Q: Which surface does this nanobody cover on its target, a MoaD/ThiS family protein from Desulfofustis sp.?

The target sequence is: MNVDVTLFPPLRENRFSKSAVTLADSATVQSLLDKLMIDREQVESIYVNGREASFDQRLHAGDRITFLPFIGGG

The starting nanobody is: QVQLQESGGGLVQAGGSLRLSCTYSGQKSSIIALGWFRQAPGKERETVATINWQKGRPQYADAVKGRFTISRDNAKDTVYLEMNSLKPEDTAVYYCASLFWYENGDAEENWGQGTQVTVSS

Computed backbone of the complex, before any changes:
Amino acid sequence: MNVDVTLFPPLRENRFSKSAVTLADSATVQSLLDKLMIDREQVESIYVNGREASFDQRLHAGDRITFLPFIGGG
Amino acid sequence: QVQLQESGGGLVQAGGSLRLSCTYSGQKSSIIALGWFRQAPGKERETVATINWQKGRPQYADAVKGRFTISRDNAKDTVYLEMNSLKPEDTAVYYCASLFWYENGDAEENWGQGTQVTVSS
């Protein structure tokens, strides 16, 4: 299935600003992060179709996903 | 869609303060996050501060923690960056940027044109 992903700095560096991403039919938000090589520790908030979501949320074809990153070195 | 305009830049002496403003217009209820970024000559653009729109949670780069404060005033459709204890190293063009979505759930980022901040020693 395909989902549409929008990335904000710094997550988009060496990746993309907006792209379709192909996932398995049973994929979750965590599955998407794994495919994009994004550590979950970099992610402050997850939005699916404009609503906050969890890492375990299942994704469906045509879903629109974006992430707010943590900033600062901790 | 959301439109952004920065203001408040200028020349200030080290140790001084400045307040930047970012006025946003358009579909304001669609904002996911709004932030301040800066670019000094010969350097890459870096994140300075962001605010999570739904939770109101601010975040700061380590270089500005304790000196800068991001805040929002919904009555004026404005996000501020209060910059205190300014250093020459803070000299840069400061950009406001937002992440927002359309009703179909598609997300987009928009950037302002930038405002110059110059901190003299």
């Amino acid at each position: 299935m395909n989902v549409d992903v929008t990335l904000f700095p710094p997550l988009r560096e060496n990746r993309f600003s907006k792209s379709a991403v192909t996932l398995a039919d049973s994929a979750t938000v965590q599955s998407l992060l794994d495919k994009l090589m994004i550590d979950r520790e970099q992610v402050e908030s997850i939005y699916v179709n404009g609503r906050e979501a969890s890492f375990d949320q299942r994704l469906h074809a045509g879903d629109r996903i974006t992430f707010l990153p943590f900033i600062g070195g901790g | 869609q959301v439109q952004l305009q920065e203001s408040g830049g200028g020349l200030v002496q080290a140790g001084g303060s400045l307040r930047l403003s970012c006025t946003y217009s358009g579909q304001k209820s669609s904002i996911i996050a709004l932030g301040w970024f800066r670019q000094a000559p010969g350097k890459e653009r870096e994140t300075v501060a962001t605010i999570n729109w739904q939770k109101g949670r601010p975040q700061y780069a380590d270089a500005v923690k304790g000196r800068f404060t991001i805040s929002r005033d919904n009555a004026k459709d404005t996000v501020y960056l209060e910059m205190n204890s300014l250093k020459p190293e803070d000299t840069a063009v400061y950009y406001c940027a937002s992440l927002f979505w359309y009703e179909n759930g598609d997300a987009e980022e928009n950037w302002g044109q930038g405002t110059q901040v110059t901190v003299s020693s």

A: It covers a face of strands bearing the target's Y47, T66 and L68, along with F8 in a neighboring loop and the tail around I71. Charged target residues, including R12, E44 and R64, accompany these largely nonpolar patches. Nothing here is measured in a lab, so both the structures and the effects of mutations are computed predictions. Numbering runs sequentially along each chain and follows no antibody scheme.

Q: Each round is compared with the incumbent, the best design so far. What does the first mutation, W101→L, do?

A: The binder's W101, in CDR3, rests against the target's Y47 and G50. With leucine there, the design is predicted to bind better and becomes the incumbent. Leucine keeps both partners, while the binder's K55 and Q59 gain hydrogen bonds to the target's S45 and E44, respectively. A smaller hydrophobic group may cover this spot while letting CDR2 settle more closely.

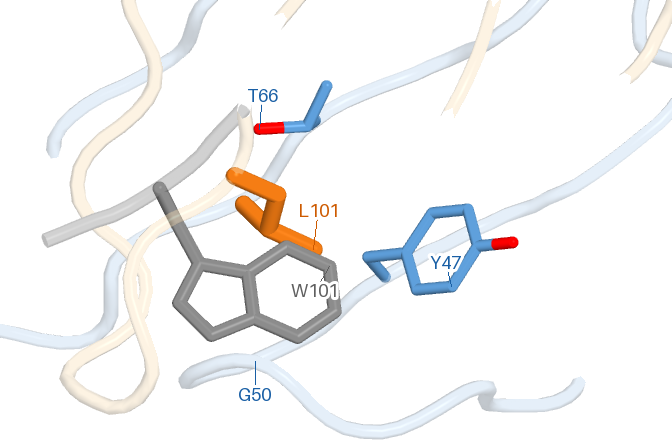
W101→L beside the target's Y47, G50 and T66, with the old side chain gray, the new one orange and target residues blue. Only one of the repeated predictions is pictured each time, with dashes for its possible hydrogen bonds; only those that persist from model to model count as bonds in the text.

Q: What about Q54→R together with E109→D?

A: Q54, in CDR2, lies against the target's Y47 and hydrogen-bonds to it. E109, in CDR3, touches the target's F8 and forms a salt bridge with its R12. Predicted affinity rises, and both mutations are carried forward. R54 only grazes Y47, and D109 keeps the salt bridge with less packing. The shorter acid may hold that charge pair with less loss of flexibility, but the contacts do not explain the gain, and neither mutation can take the credit alone.

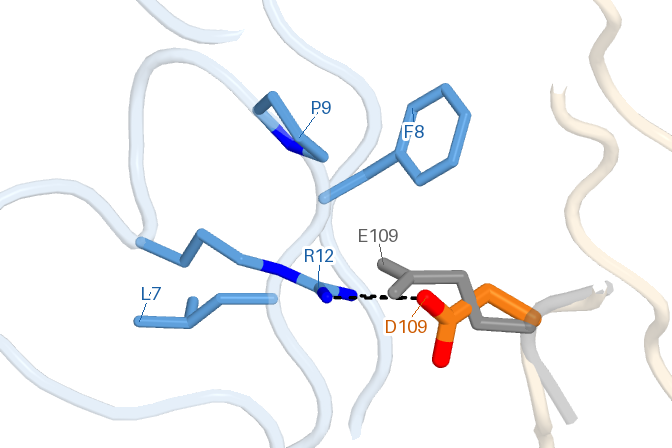
E109→D with the target's F8, P9 and R12.

Q: How does L99→V fare?

A: L99, in CDR3, sits against the target's F8. The mutation is predicted to be neutral, so the incumbent stays. Valine touches both F8 and the target's L68, while the binder's A107 gains contact with F8 and its F37 loses it. Packing seems to be redistributed without net benefit.

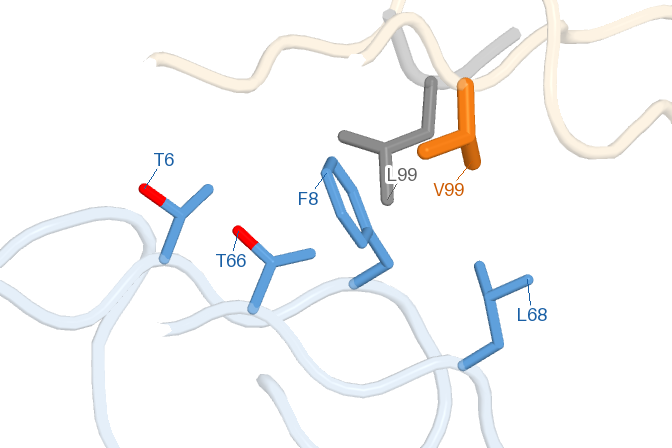
L99→V among the target's T6, F8, T66 and L68.

Q: And T50→R with L101→G?

A: The binder's T50, in CDR2, contacts the target's I71, and L101 covers the target's Y47 and G50. This pair is disfavored by the calculation and is dropped. R50 forms a salt bridge with the target's E44, meets its L68 and I71, and hydrogen-bonds to its P69 backbone. However, G101 has no lasting contact, and the binder's Q59 and D62 lose interactions with the target's tail. Glycine may leave a hydrophobic patch bare, or arginine may displace the tail; the round cannot separate these possibilities.

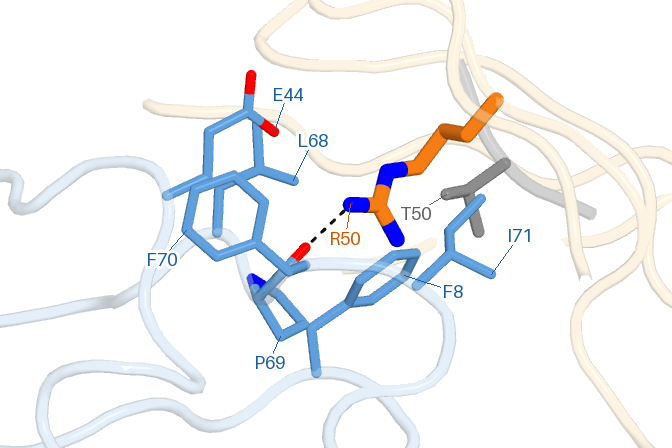
T50→R with the target's E44, L68, P69 and I71.

Q: What happens with R57→K and G105→S?

A: R57, in CDR2, only brushes the target's E44, and G105, in CDR3, skims its N49, G50, R64 and T66. The variant is predicted to bind worse and is not kept. K57 remains marginal, whereas S105 hydrogen-bonds to the backbone of N49 and G50 and presses against N49 and R64. These added contacts do not explain the loss. Perhaps the loop needs a backbone shape that glycine adopts more easily, though the lysine could also contribute.

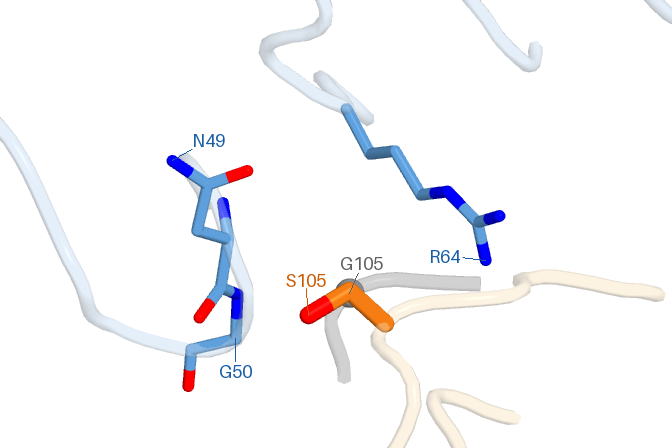
G105→S near the target's N49, G50 and R64.

Q: What comes of N104→D with D106→S?

A: Both CDR3 residues engage the target's R64: N104 through a backbone hydrogen bond, and D106 through packing and a salt bridge. Predicted affinity holds about level, leaving the incumbent in place. D104 keeps the backbone bond and takes up a salt bridge, while S106 nearly lets go. The binder's N52 also loses its hydrogen bond to the target's S45. Moving the charge probably trades one partner of R64 for another.

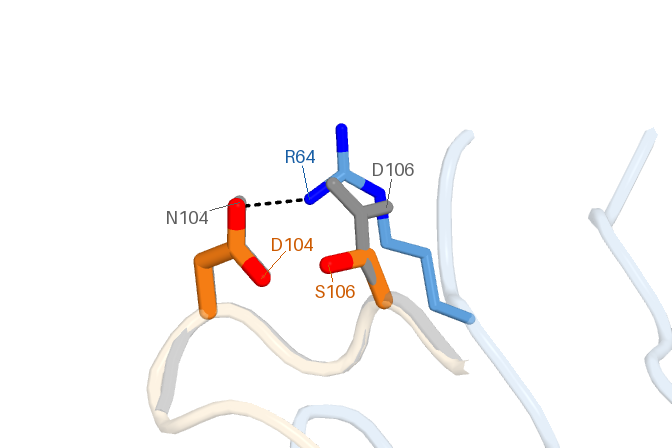
N104→D and D106→S beside the target's R64.

Q: How about I32→L and L99→F?

A: I32, in CDR1, lies on the target's Y47 and L68, and L99 on its F8. Together the mutations are expected to enhance affinity, and this design becomes the incumbent. L32 keeps the same partners, while F99 spans the target's F8 and P9. An aromatic ring suits the faces of phenylalanine and proline, which may explain the gain, although this round does not isolate it. Elsewhere, the binder's R45 no longer sits close to the target's like-charged R12, possibly easing repulsion. The binder's F37 and N52 lose packing against the target's F8 and E44, respectively.

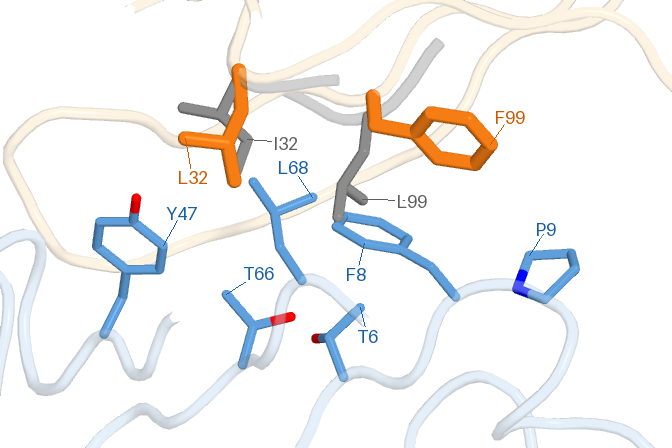
I32→L and L99→F with the target's F8, P9, Y47 and L68.

Q: What do R57→T and E108→D do on that background?

A: In this incumbent, R57 forms a salt bridge with the target's E44, while E108, in CDR3, hardly reaches its F8. The calculation shows no real preference, so neither mutation is adopted. T57 makes no persistent contact, and D108 stays peripheral. The bridge seems to be worth little, perhaps because pairing charges costs them favorable interactions with water.

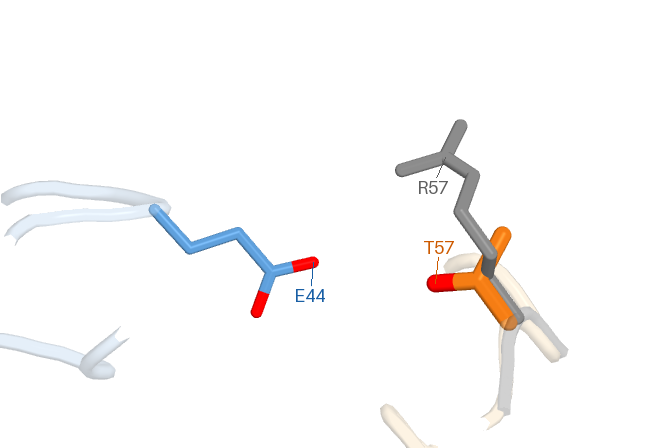
R57→T beside the target's E44.

Q: And Y102→E combined with N104→D?

A: Y102, in CDR3, grazes the target's G50, and the backbone of N104 bonds to its R64. The combination is predicted to be neutral and is set aside. E102 has no stable partner, while D104 lies against R64 and forms a salt bridge. The binder's E108 gains a bridge to the target's K18, but its L101 loses contact with the target's Y47. The new charge pairs may offset the lost packing.

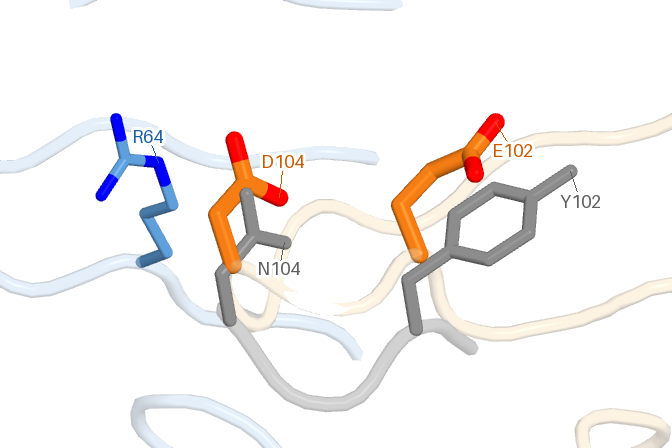
N104→D and Y102→E with the target's R64.

Q: What if R57→T is paired with N104→D?

A: R57 starts with its bridge to the target's E44, and N104 with its backbone bond to the target's R64. Predicted binding is about the same, and the incumbent stands. T57 gives up its bridge, while D104 adds one and retains the backbone bond. Either the effects cancel or both are small.

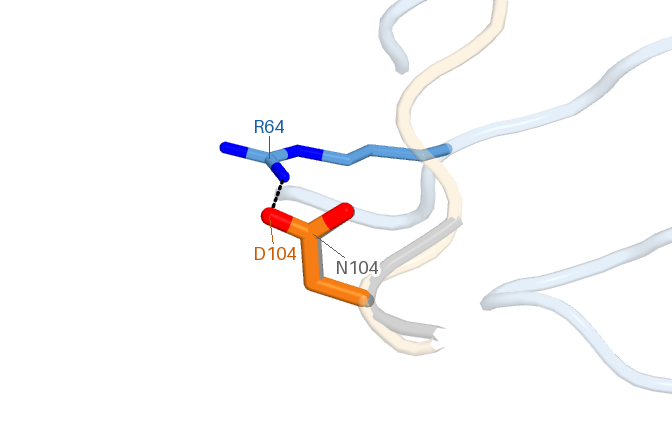
N104→D next to the target's R64.

Q: What does N104→D do alone?

A: N104 again meets the target's R64 through its backbone. The mutation is expected to leave affinity essentially unchanged and is not retained. Aspartate preserves that bond and adds the salt bridge, so an extra charge pair here appears to bring little.

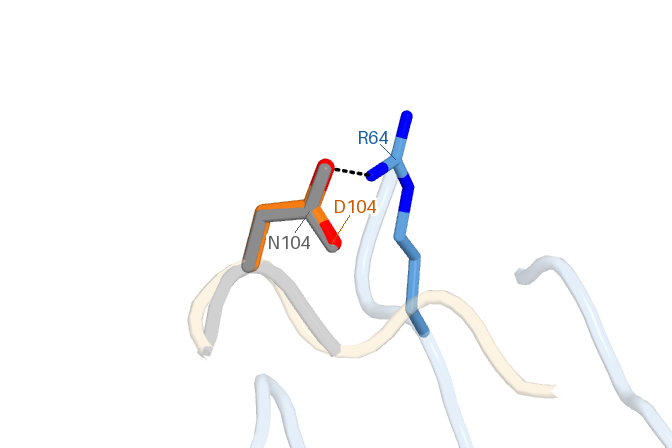
The single mutation N104→D with the target's R64.

Q: And R57→T alone?

A: This removes the arginine that pairs with the target's E44. It too is predicted to be neutral, so R57 stays. Threonine scarcely reaches E44. The two single mutations suggest that their combination is neutral because each matters little, with no need to invoke cancellation.

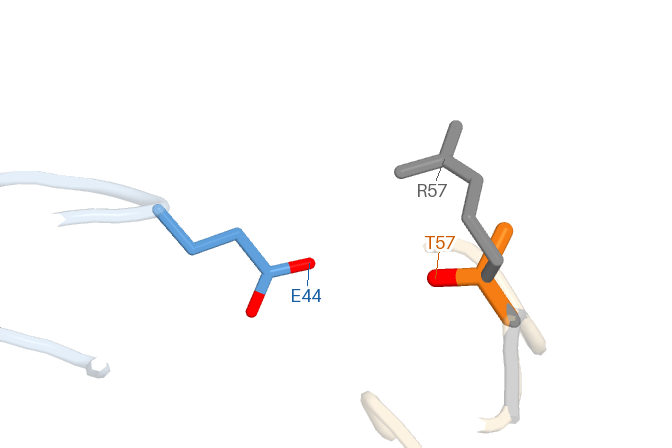
The single mutation R57→T with the target's E44.

Q: What follows from L32→V and F99→V?

A: L32 covers the target's Y47 and L68, and F99 its F8 and P9. Predicted affinity falls, and the incumbent is kept. V32 reaches only L68, while V99 touches F8 and L68 but misses P9. The binder's N52 and A107 gain some packing, apparently too little to compensate. Losing the ring over P9 is a plausible cause, though both side chains shrink at once.

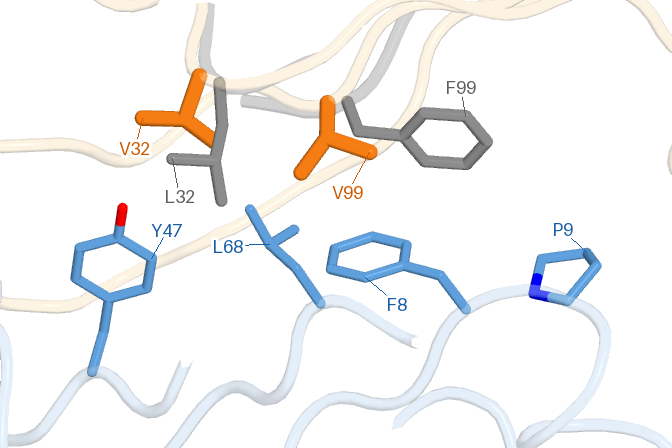
F99→V and L32→V among the target's F8, P9, Y47 and L68.

Q: How does K28→T turn out?

A: K28, in CDR1, has no sustained contact with the target. The mutation is neither favored nor disfavored by the calculation and is left behind. T28 also lacks a partner, probably lying too far away to matter, although the binder's A107 picks up contact with the target's F8.

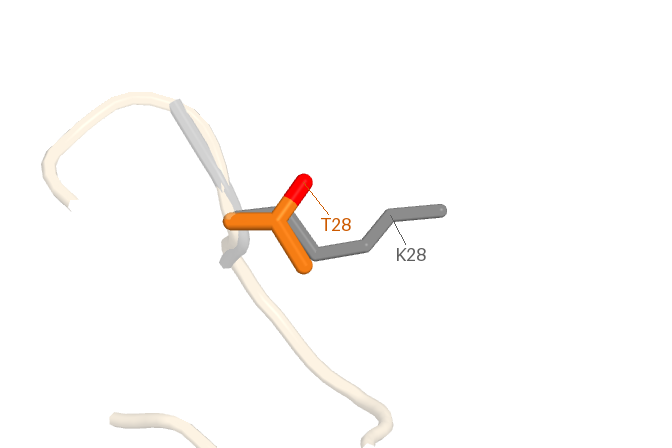
K28→T, with no target residue near enough to be drawn.

Q: What about E103→P with N104→D?

A: E103, in CDR3, lightly touches the target's N49 and G50, and N104 has its backbone bond to the target's R64. Predicted affinity hardly moves, so the incumbent remains. P103 is just as peripheral, and D104 again adds its salt bridge. The loop appears to tolerate proline's rigidity here without profiting from it.

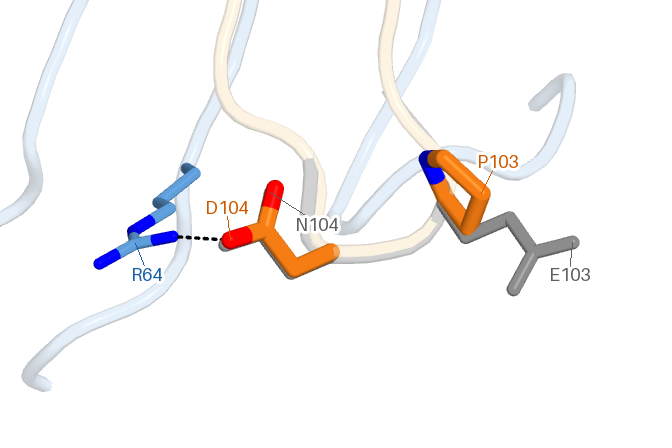
N104→D and E103→P with the target's R64.

Q: What is the effect of Q59→W?

A: Q59, in CDR2, hydrogen-bonds to the target's E44 and I71 backbone while nestling against its F70 and I71. The variant is predicted to bind far worse and is discarded. Tryptophan touches the target's I71 and G72, but the hydrogen bonds and the F70 contact disappear. The binder's framework residue T47 also loses I71, while its R57 picks up G72. Glutamine's slim amide can both donate and accept hydrogen bonds, and a bulky ring that can only donate probably fits poorly beside the tail.

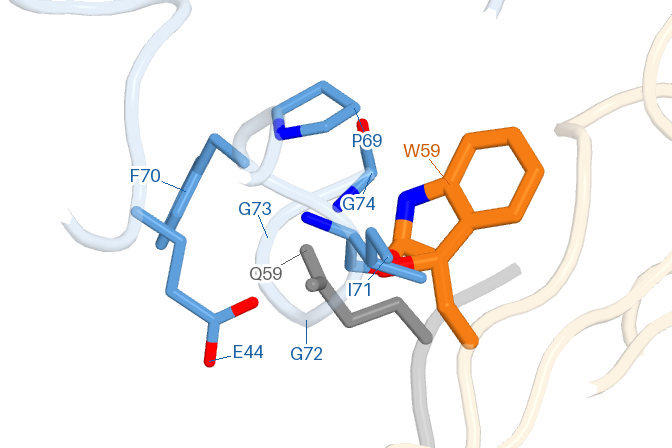
Q59→W with the target's E44, F70, I71 and G72.

Q: And E108→S?

A: E108 makes only glancing contact with the target's F8. The mutation is predicted to be neutral and is not taken up. Serine is similarly remote, which suggests that this position needs neither the length nor the charge of glutamate.

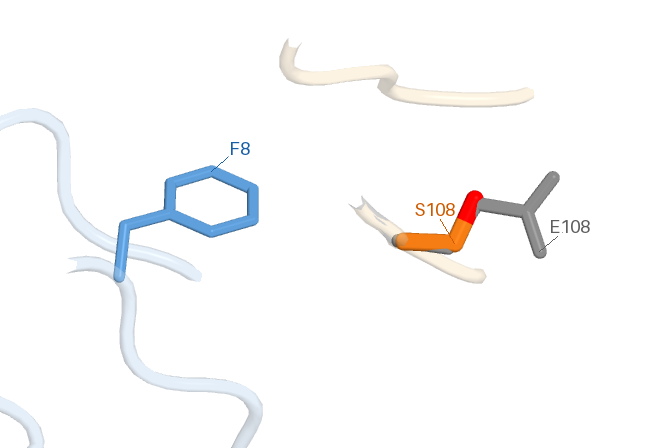
E108→S near the target's F8.

Q: What does L32→I do?

A: L32 rests on the target's Y47 and L68, and the mutation restores the starting residue. Expected affinity stays about the same, so leucine remains. I32 contacts only L68, suggesting that the Y47 contact from this position is dispensable. Because F99 is still present, this also points to L99→F as the main source of the earlier joint gain.

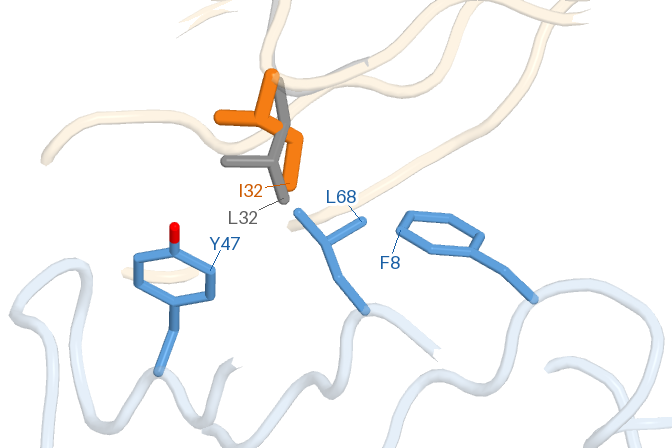
L32→I with the target's F8, Y47 and L68.

Q: Which design is best overall?

A: It is the incumbent carrying I32→L, Q54→R, L99→F, W101→L and E109→D. It is predicted to bind far better than the starting nanobody, and its interface is modelled with confidence.

Its sequence is: QVQLQESGGGLVQAGGSLRLSCTYSGQKSSILALGWFRQAPGKERETVATINWRKGRPQYADAVKGRFTISRDNAKDTVYLEMNSLKPEDTAVYYCASFFLYENGDAEDNWGQGTQVTVSS

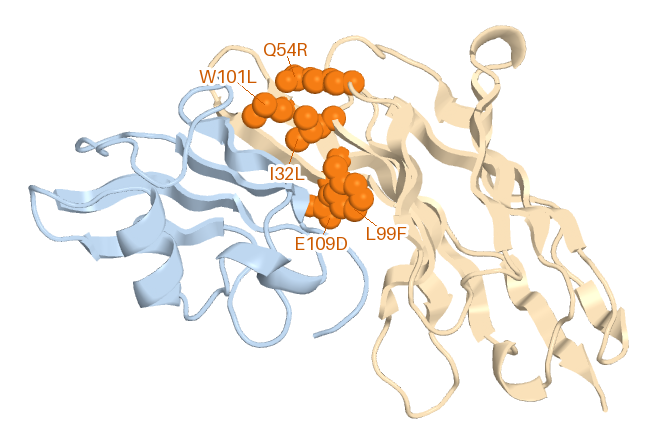
The whole final complex, with the target pale blue, the binder pale orange and side chains that differ from the start as orange spheres.

Q: What does this target want from a binder, then?

A: The predictions favor hydrophobic side chains sized to their sites: an aromatic ring at binder position 99 over the target's F8 and P9, leucine rather than tryptophan at 101 against its Y47 and G50, and leucine or isoleucine at 32 on its L68. They strongly favor glutamine over tryptophan at 59, where the amide links the target's E44 to its tail.

In the best model, the binder's T47 and T50 also flank the target's I71, its A107 lies on the target's T6 and T66, and its D109 pairs with the target's R12. By contrast, salt bridges from binder positions 57 and 104 make little predicted difference, and positions 28 and 108 tolerate the substitutions tried.

The calculations argue most strongly against a bulky ring at 59. They also disfavor three pairs whose members cannot be blamed separately: valines at 32 and 99, arginine at 50 with glycine at 101, and lysine at 57 with serine at 105. Overall, they favor preserving the hydrophobic fit and the hold on the tail over simply adding polar contacts.